Interviewer: The target is a helix-turn-helix domain-containing protein from Actinomycetes: MTRSNARRVVIGSMTIEDVMADLGIARSTFYEWRAKNRAPRCRRLPNGKIRVRIADYESWLDSLSEEAA

The starting nanobody, numbered sequentially along its chain, is: QVQLVESGGGLVQAGGSLRLSCAASGRTSIIRTMGWFRQAPGKEREFVAAITRRLGYTYYADSVKGRFTISRDNAKNTVYLQMNSLKPEDTAVYYCAAATKYDDYIEEESFDYWGQGTQVTVSS

Backbone model:
């Protein structure tokens, strides 16, 4: 049986390019942060592409502001 | 501590257009997503459209896809709903809503702040 009911609307994920644009950083900077475990949580798709859930990205941003105290 | 004020509702003939506005004030920096819901008399409130604040991704109910367009002006903390090809079935009170939580889904419970609503009436 095929479901066609869109019960929930999924907010979704960002590409690395979306993250770079939002932060104003170069690709090399993003990967440097990833190598040092200072980047947002990422997910690797089967095709090798990287995605960042919008919720995880915004949570990561908030974690940076908490360091100002 | 977010206030939402809708405007732009009114009476319009079927086939016509209206543009709704929703201005946010207060602690607007905590808003993640803004959207529109509507409620016709005797019916449950239903999702219409939403837009994410930072990246501007848009989402629409199937019933309005192709006819309604949501947009934003982040400098004014305002979202707009352009409603074209209006039908009598679109008659409802339209509510602006804002979500401040980190959610993966758009549903009524995701939205923490609500406007008072603006009446849209589409006559045949």
């Amino acid at each position: 049986m095929t479901r066609s009911n869109a019960r929930r609307v999924v907010i979704g994920s960002m590409t690395i390019e979306d993250v770079m644009a939002d932060l104003g950083i170069a690709r090399s900077t993003f990967y440097e942060w990833r190598a040092k475990n200072r980047a947002p949580r990422c997910r690797r798709l089967p095709n090798g592409k990287i995605r960042v859930r919008i919720a995880d990205y915004e949570s990561w941003l908030d974690s940076l502001s908490e360091e100002a105290a | 501590q977010v206030q939402l004020v809708e405007s732009g509702g009114g009476l319009v003939q079927a086939g016509g257009s209206l543009r709704l506005s929703c201005a946010a004030s207060g602690r607007t920096s905590i808003i993640r997503t803004m959207g529109w819901f509507r409620q016709a008399p005797g019916k449950e409130r239903e999702f219409v459209a939403a837009i994410t604040r930072r990246l501007g991704y848009t989402y629409y109910a199937d019933s309005v896809k192709g006819r309604f367009t949501i947009s934003r002006d982040n400098a004014k903390n305002t979202v707009y709903l352009q409603m074209n090809s209006l039908k009598p079935e679109d008659t409802a009170v339209y509510y602006c809503a804002a979500a401040t939580k980190y959610d993966d889904y758009i549903e009524e419970e995701s939205f923490d702040y609500w406007g008072q609503g603006t009446q849209v009436t589409v006559s045949s």

Designer: All structures and effects here are computed predictions, judged at the binding interface, rather than measurements.

Interviewer: Does Y57W, in the binder's CDR2, enhance predicted affinity over the starting template?

Designer: No, it diminishes it. The binder's Tyr57 hydrogen-bonds to the target's Asp18 and rests against Ile54. With tryptophan, no reliable pose emerges, so the larger ring may fit poorly in these surroundings.

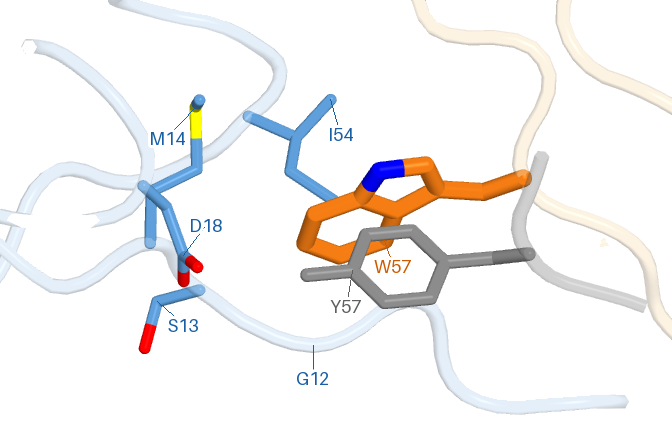
Y57W near the target's Met14, Asp18 and Ile54, with the old side chain gray, the new one orange and target residues blue. These views use one predicted model apiece and draw its polar contacts as dashes; a bond that most other predictions lack is treated as absent in the text.

Interviewer: How does D103L, in CDR3, fare against the template?

Designer: It is predicted to fare better and becomes the template. Aspartate only grazes the target's Ile11, and leucine grazes Ile11 and Ala55, so direct contacts explain little. Removing a charge beside these nonpolar residues may help. Elsewhere, the binder's Thr52 and Arg54 gain hydrogen bonds to the target's Glu58, while Arg54 loses its salt bridge to Asp22.

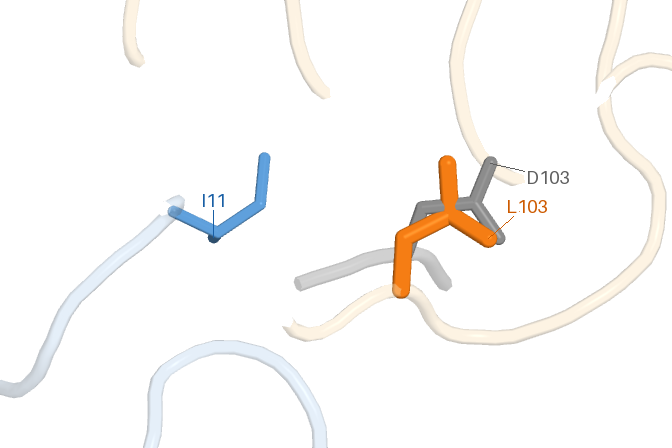
D103L beside the target's Ile11.

Interviewer: Would Y57W with Y105F, in CDR3, compromise the binder's hold?

Designer: Yes, the predicted hold weakens. In the template, the binder's Tyr57 lies against the target's Ile54, and Tyr105 against Arg8. This candidate cannot be placed with confidence, so the changes are hard to separate, though Y57W is already unfavorable alone.

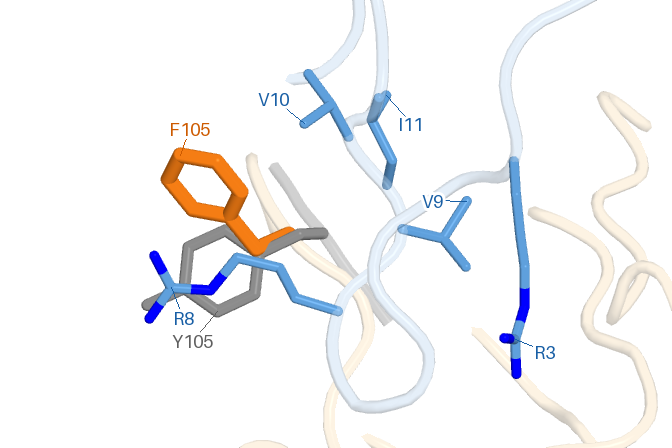
Y105F near the target's Arg8, Val9 and Val10.

Interviewer: Do S29H, T52H and Y105L together enhance affinity?

Designer: No, predicted affinity is greatly diminished, and the pose is uncertain. The binder's Ser29, in CDR1, has no steady contact to lose, but Thr52, in CDR2, hydrogen-bonds to the target's Glu58, and Tyr105 leans on Arg8. A bulkier residue at 52 or the missing ring at 105 could be responsible.

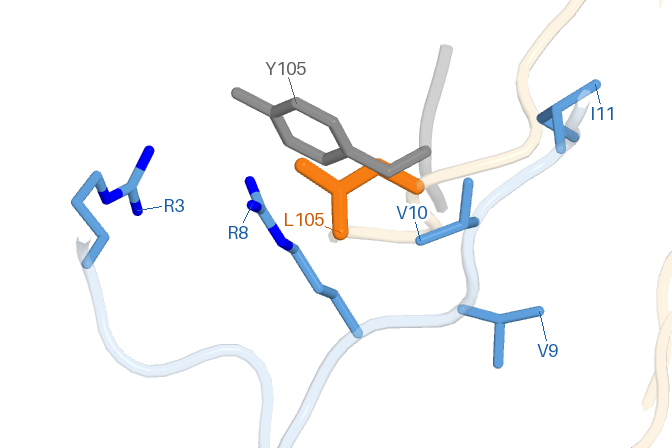
Y105L, overlaid on the template's pose, near the target's Arg8 and Val10.

Interviewer: How does the candidate with Y57D, Y59M and Y105F fare?

Designer: Far worse in the predictions, with no dependable pose. Besides altering the ring against the target's Arg8, it removes two CDR2 rings: Tyr57, which meets the target's Ile54, and Tyr59, which covers Val9 and Ile11 and hydrogen-bonds to the Ile11 backbone. Aspartate seems ill suited to that nonpolar surface, but no change is isolated.

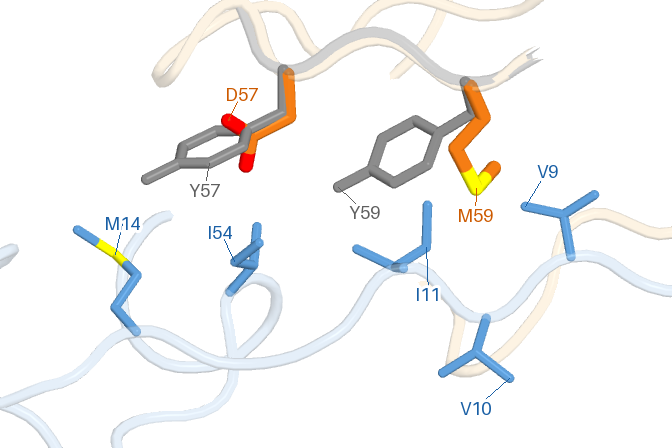
Y59M and Y57D, overlaid on the template's pose, near the target's Val9, Ile11 and Ile54.

Interviewer: Would Y59P with Y105F loosen the hold?

Designer: Unlikely; the predicted hold stays about the same, and the template stands. Proline keeps contact with the target's Ile11 but gives up Val9 and the hydrogen bond. The binder's Tyr57 now touches Ile11 and bonds to its backbone instead, which may compensate. Phe105 keeps the target's Arg8 and adds Val10, suggesting the hydroxyl there is dispensable.

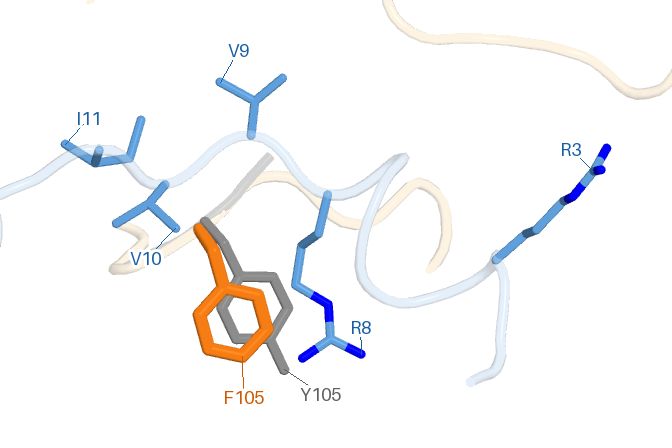
Y105F beside the target's Arg8, Val10 and Ile11.

Interviewer: Do T33V, in CDR1, and L55I, in CDR2, enhance affinity?

Designer: Yes, predicted affinity is enhanced, and both enter the template. Binder position 33 has no steady contact either way. Leu55 touches the target's Met14, Tyr57 and Glu58, whereas isoleucine touches its Ile54 and Tyr57, keeping the backbone hydrogen bond to Glu58.

The binder's Arg53 gains a backbone bond to Glu58 as Thr52 loses its bond there, while Arg54 settles against the target's Asp62 and Glu107 against Arg8. The branched side chains may seat the loops better, but neither earns the credit alone.

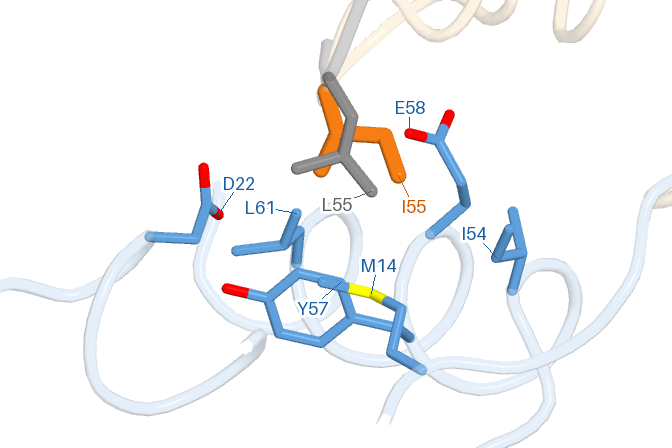
L55I among the target's Met14, Ile54, Tyr57 and Glu58.

Interviewer: How do R54S, Y57W and Y105F fare together?

Designer: They are predicted to fare far worse. The binder's Arg54, in CDR2, lies along the target's Glu58, Leu61 and Asp62, with a salt bridge to Asp62 and hydrogen bonds to Glu58 and Ser65. Short, neutral serine merely touches Glu58, and the binder's Arg53 loses its bond there too. Trp57 keeps tyrosine's contacts with the target's Met14 and Ile54, while Phe105 loses Val10. The most visible damage is around position 54.

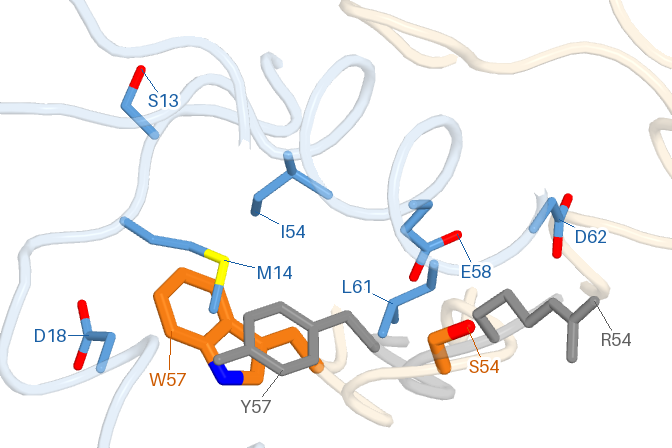
R54S and Y57W near the target's Met14, Ile54, Glu58, Leu61 and Asp62.

Interviewer: Would R54S, A99S and Y105F compromise the hold?

Designer: Yes, the modelled hold weakens. Ser54 keeps the backbone bond to the target's Glu58 and the contact with Leu61, but an ordinary hydrogen bond replaces the Asp62 salt bridge, and the Ser65 bond disappears. The binder's Arg53 again lets go of Glu58. Position 99, in CDR3, has no steady contact either way, and Phe105 retains the target's Arg8 and Val10. That points to arginine's lost charge and reach.

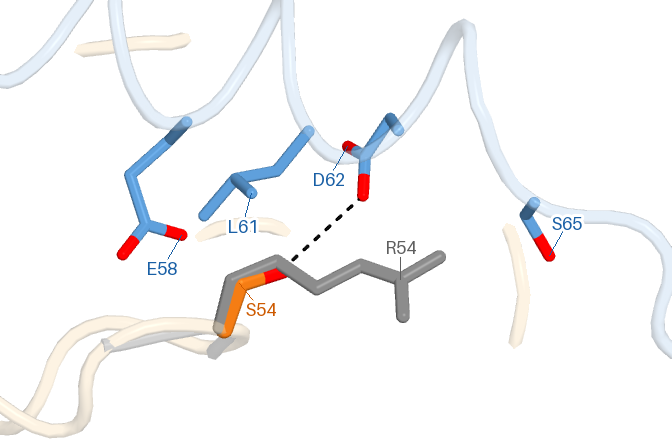
R54S facing the target's Glu58, Leu61, Asp62 and Ser65.

Interviewer: Does Y105H alone enhance affinity?

Designer: No, predicted affinity falls sharply. Tyrosine spans the target's Arg8 and Val10, while histidine meets only Arg8. The binder's Tyr59 also loses its bond to the Ile11 backbone, although Thr52 regains Glu58. A smaller, more polar ring probably covers valine and arginine's hydrocarbon stem less well.

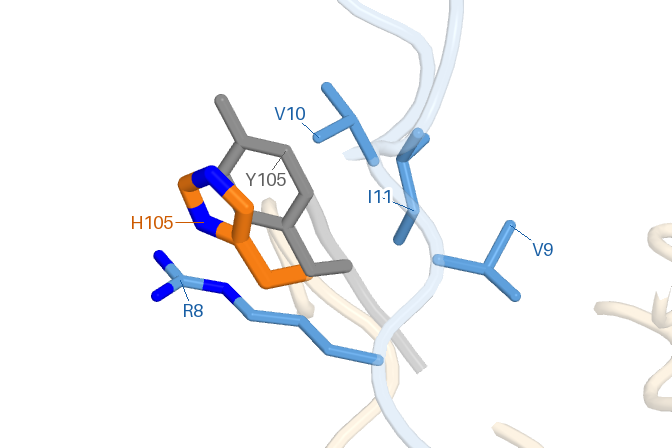
Y105H near the target's Arg8, Val10 and Ile11.

Interviewer: How does the pair R54S and Y57W fare?

Designer: Far worse, according to the predictions. Ser54 only brushes the target's Glu58, Leu61 and Asp62, and Trp57 keeps Ile54 but loses Met14. The binder's Arg53 and Tyr59 lose hydrogen bonds, and its Ile55 leaves the target's Ile54. So this pair does poorly with or without Y105F.

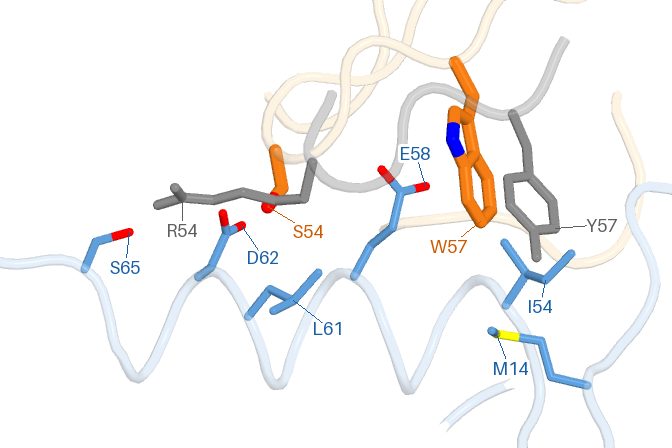
R54S and Y57W near the target's Met14, Ile54, Glu58 and Asp62.

Interviewer: Would R32F, in CDR1, with Y102H, in CDR3, loosen the hold?

Designer: Yes, that is the prediction. Phe32 trades arginine's salt bridge to the target's Asp62 for packing against Ala55 and Glu58. His102 keeps tyrosine's contacts with Ala55, Glu58 and Ser59 and its hydrogen bond to Asp62, but no longer packs against that aspartate. The binder's Arg53 switches from Glu58 to a salt bridge with Asp62, and Thr52 and Ile55 engage Glu58, apparently without making up the loss. Either change could be responsible.

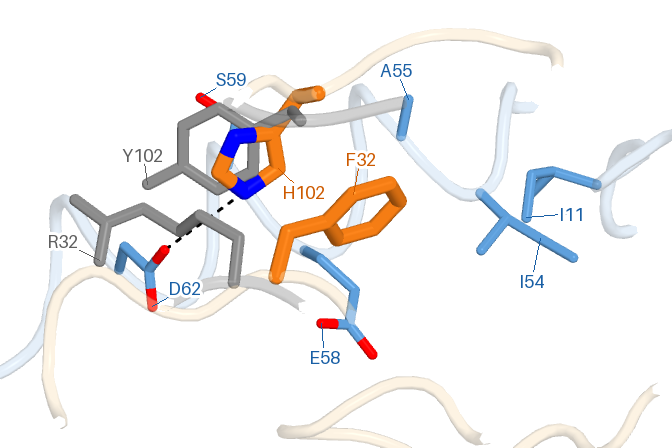
Y102H and R32F near the target's Ala55, Glu58, Ser59 and Asp62.

Interviewer: Does Y57E with D104E, in CDR3, enhance affinity?

Designer: No, predicted affinity is much diminished, and no convincing pose forms. The binder's Tyr57 covers the target's Met14 and Ile54, an unwelcoming place for a charge. Asp104 pairs backbone to backbone with the target's Ile11 and forms a salt bridge with the target's Arg53. Glutamate keeps that charge but may be too long. The two effects cannot be separated.

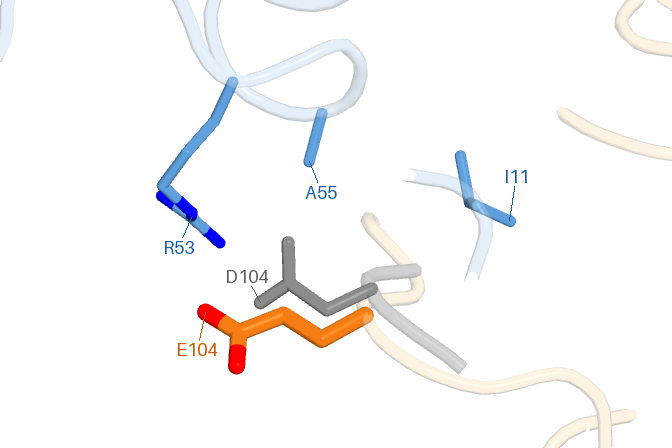
D104E, overlaid on the template's pose, near the target's Ile11, Arg53 and Ala55.

Interviewer: How does R53F, in the binder's CDR2, fare?

Designer: It is predicted to fare worse. Arginine's backbone hydrogen-bonds to the target's Glu58, which phenylalanine hardly reaches. The binder's Thr52 and Ile55 pick up Glu58, while Glu107 stops packing against the target's Arg8. Since the lost bond comes from the backbone, the side chain may matter indirectly, through loop shape or its charge near an acidic helix.

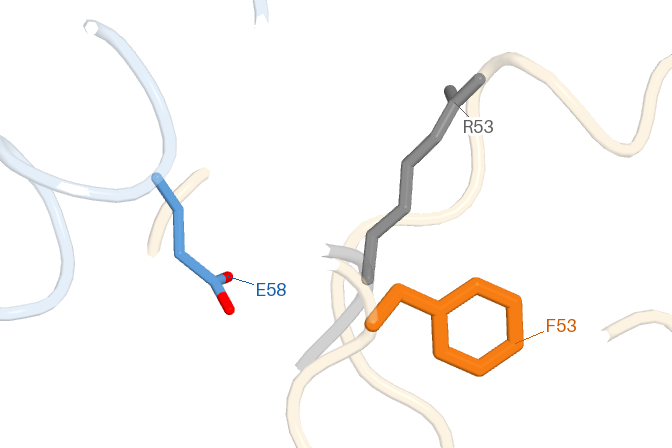
R53F beside the target's Glu58.

Interviewer: Would Y57W, Y59V and Y105F together compromise the hold?

Designer: Unlikely; the predicted hold tightens, and this becomes the template. Val59 still covers the target's Val9 and Ile11 but cannot make tyrosine's hydrogen bond to the Ile11 backbone. Trp57 supplies it instead, touching Ile11 as well as Met14 and Ile54. Phe105 retains the target's Arg8 and Val10. The binder's Thr52 regains Glu58, while its Ile55 leaves the target's Ile54.

Every earlier Trp57 candidate keeps Tyr59, so the smaller valine plausibly makes room for tryptophan, though no candidate isolates that effect.

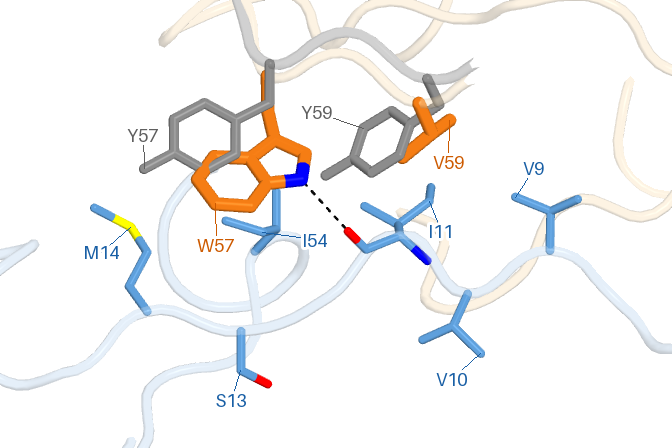
Y57W and Y59V near the target's Val9, Ile11, Met14 and Ile54.

Interviewer: Does T52L enhance affinity?

Designer: No, predicted affinity drops steeply, and the binder has no trustworthy pose. Thr52 nestles against the target's Glu58 and hydrogen-bonds to it. Leucine is larger and lacks the hydroxyl. Together with the earlier histidine candidate, this suggests a need for something small and polar.

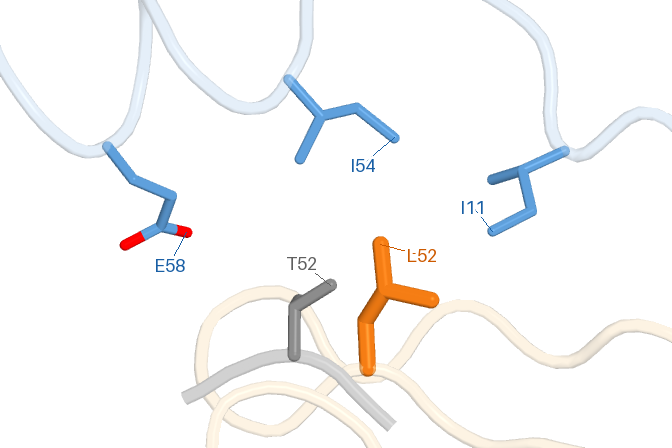
T52L near the target's Ile11, Ile54 and Glu58.

Interviewer: Which design comes out best overall?

Designer: The one carrying T33V, L55I, Y57W, Y59V, D103L and Y105F, which has a confident modelled interface and is predicted to bind far better than the start: QVQLVESGGGLVQAGGSLRLSCAASGRTSIIRVMGWFRQAPGKEREFVAAITRRIGWTVYADSVKGRFTISRDNAKNTVYLQMNSLKPEDTAVYYCAAATKYLDFIEEESFDYWGQGTQVTVSS

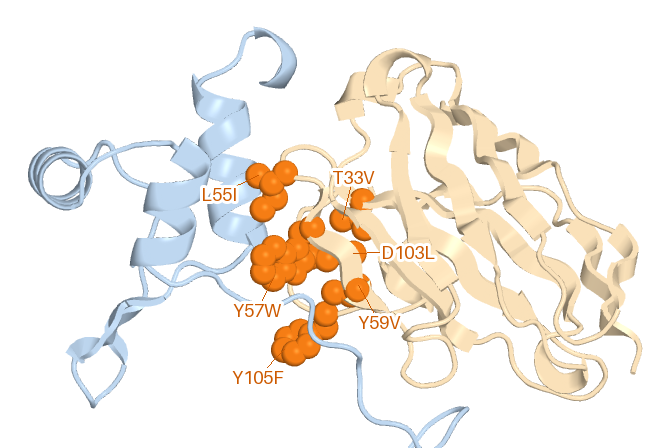
The final complex, with the target pale blue, the binder pale orange and side chains that differ from the start as orange spheres.

Interviewer: What does this target want from a binder?

Designer: Along the target's Arg8 to Met14 loop, the predictions favor nonpolar cover and backbone pairing. The binder's Phe47, Val59 and Ile106 cover Val9, while Asp104 and Ile106 pair with the backbone. Position 105 suits phenylalanine or tyrosine, and 57 an aromatic hydrogen-bond donor, with tryptophan favored only alongside a smaller residue at 59. The binder's Asp104 and Glu107 match the charges of the target's Arg53 and Arg8.

At the target's acidic helix, they favor binder arginines at 32, 53 and 54, a small hydroxyl at 52 for Glu58, tyrosine at 102 for Asp62, and nonpolar residues nearby at 55 and 103.

They disfavor bulk at 52, phenylalanine at 53, histidine at 105 and tryptophan at 57 beside Tyr59. Serine at 54 and acids at 57 also look best avoided, though they appear only in combination with other changes.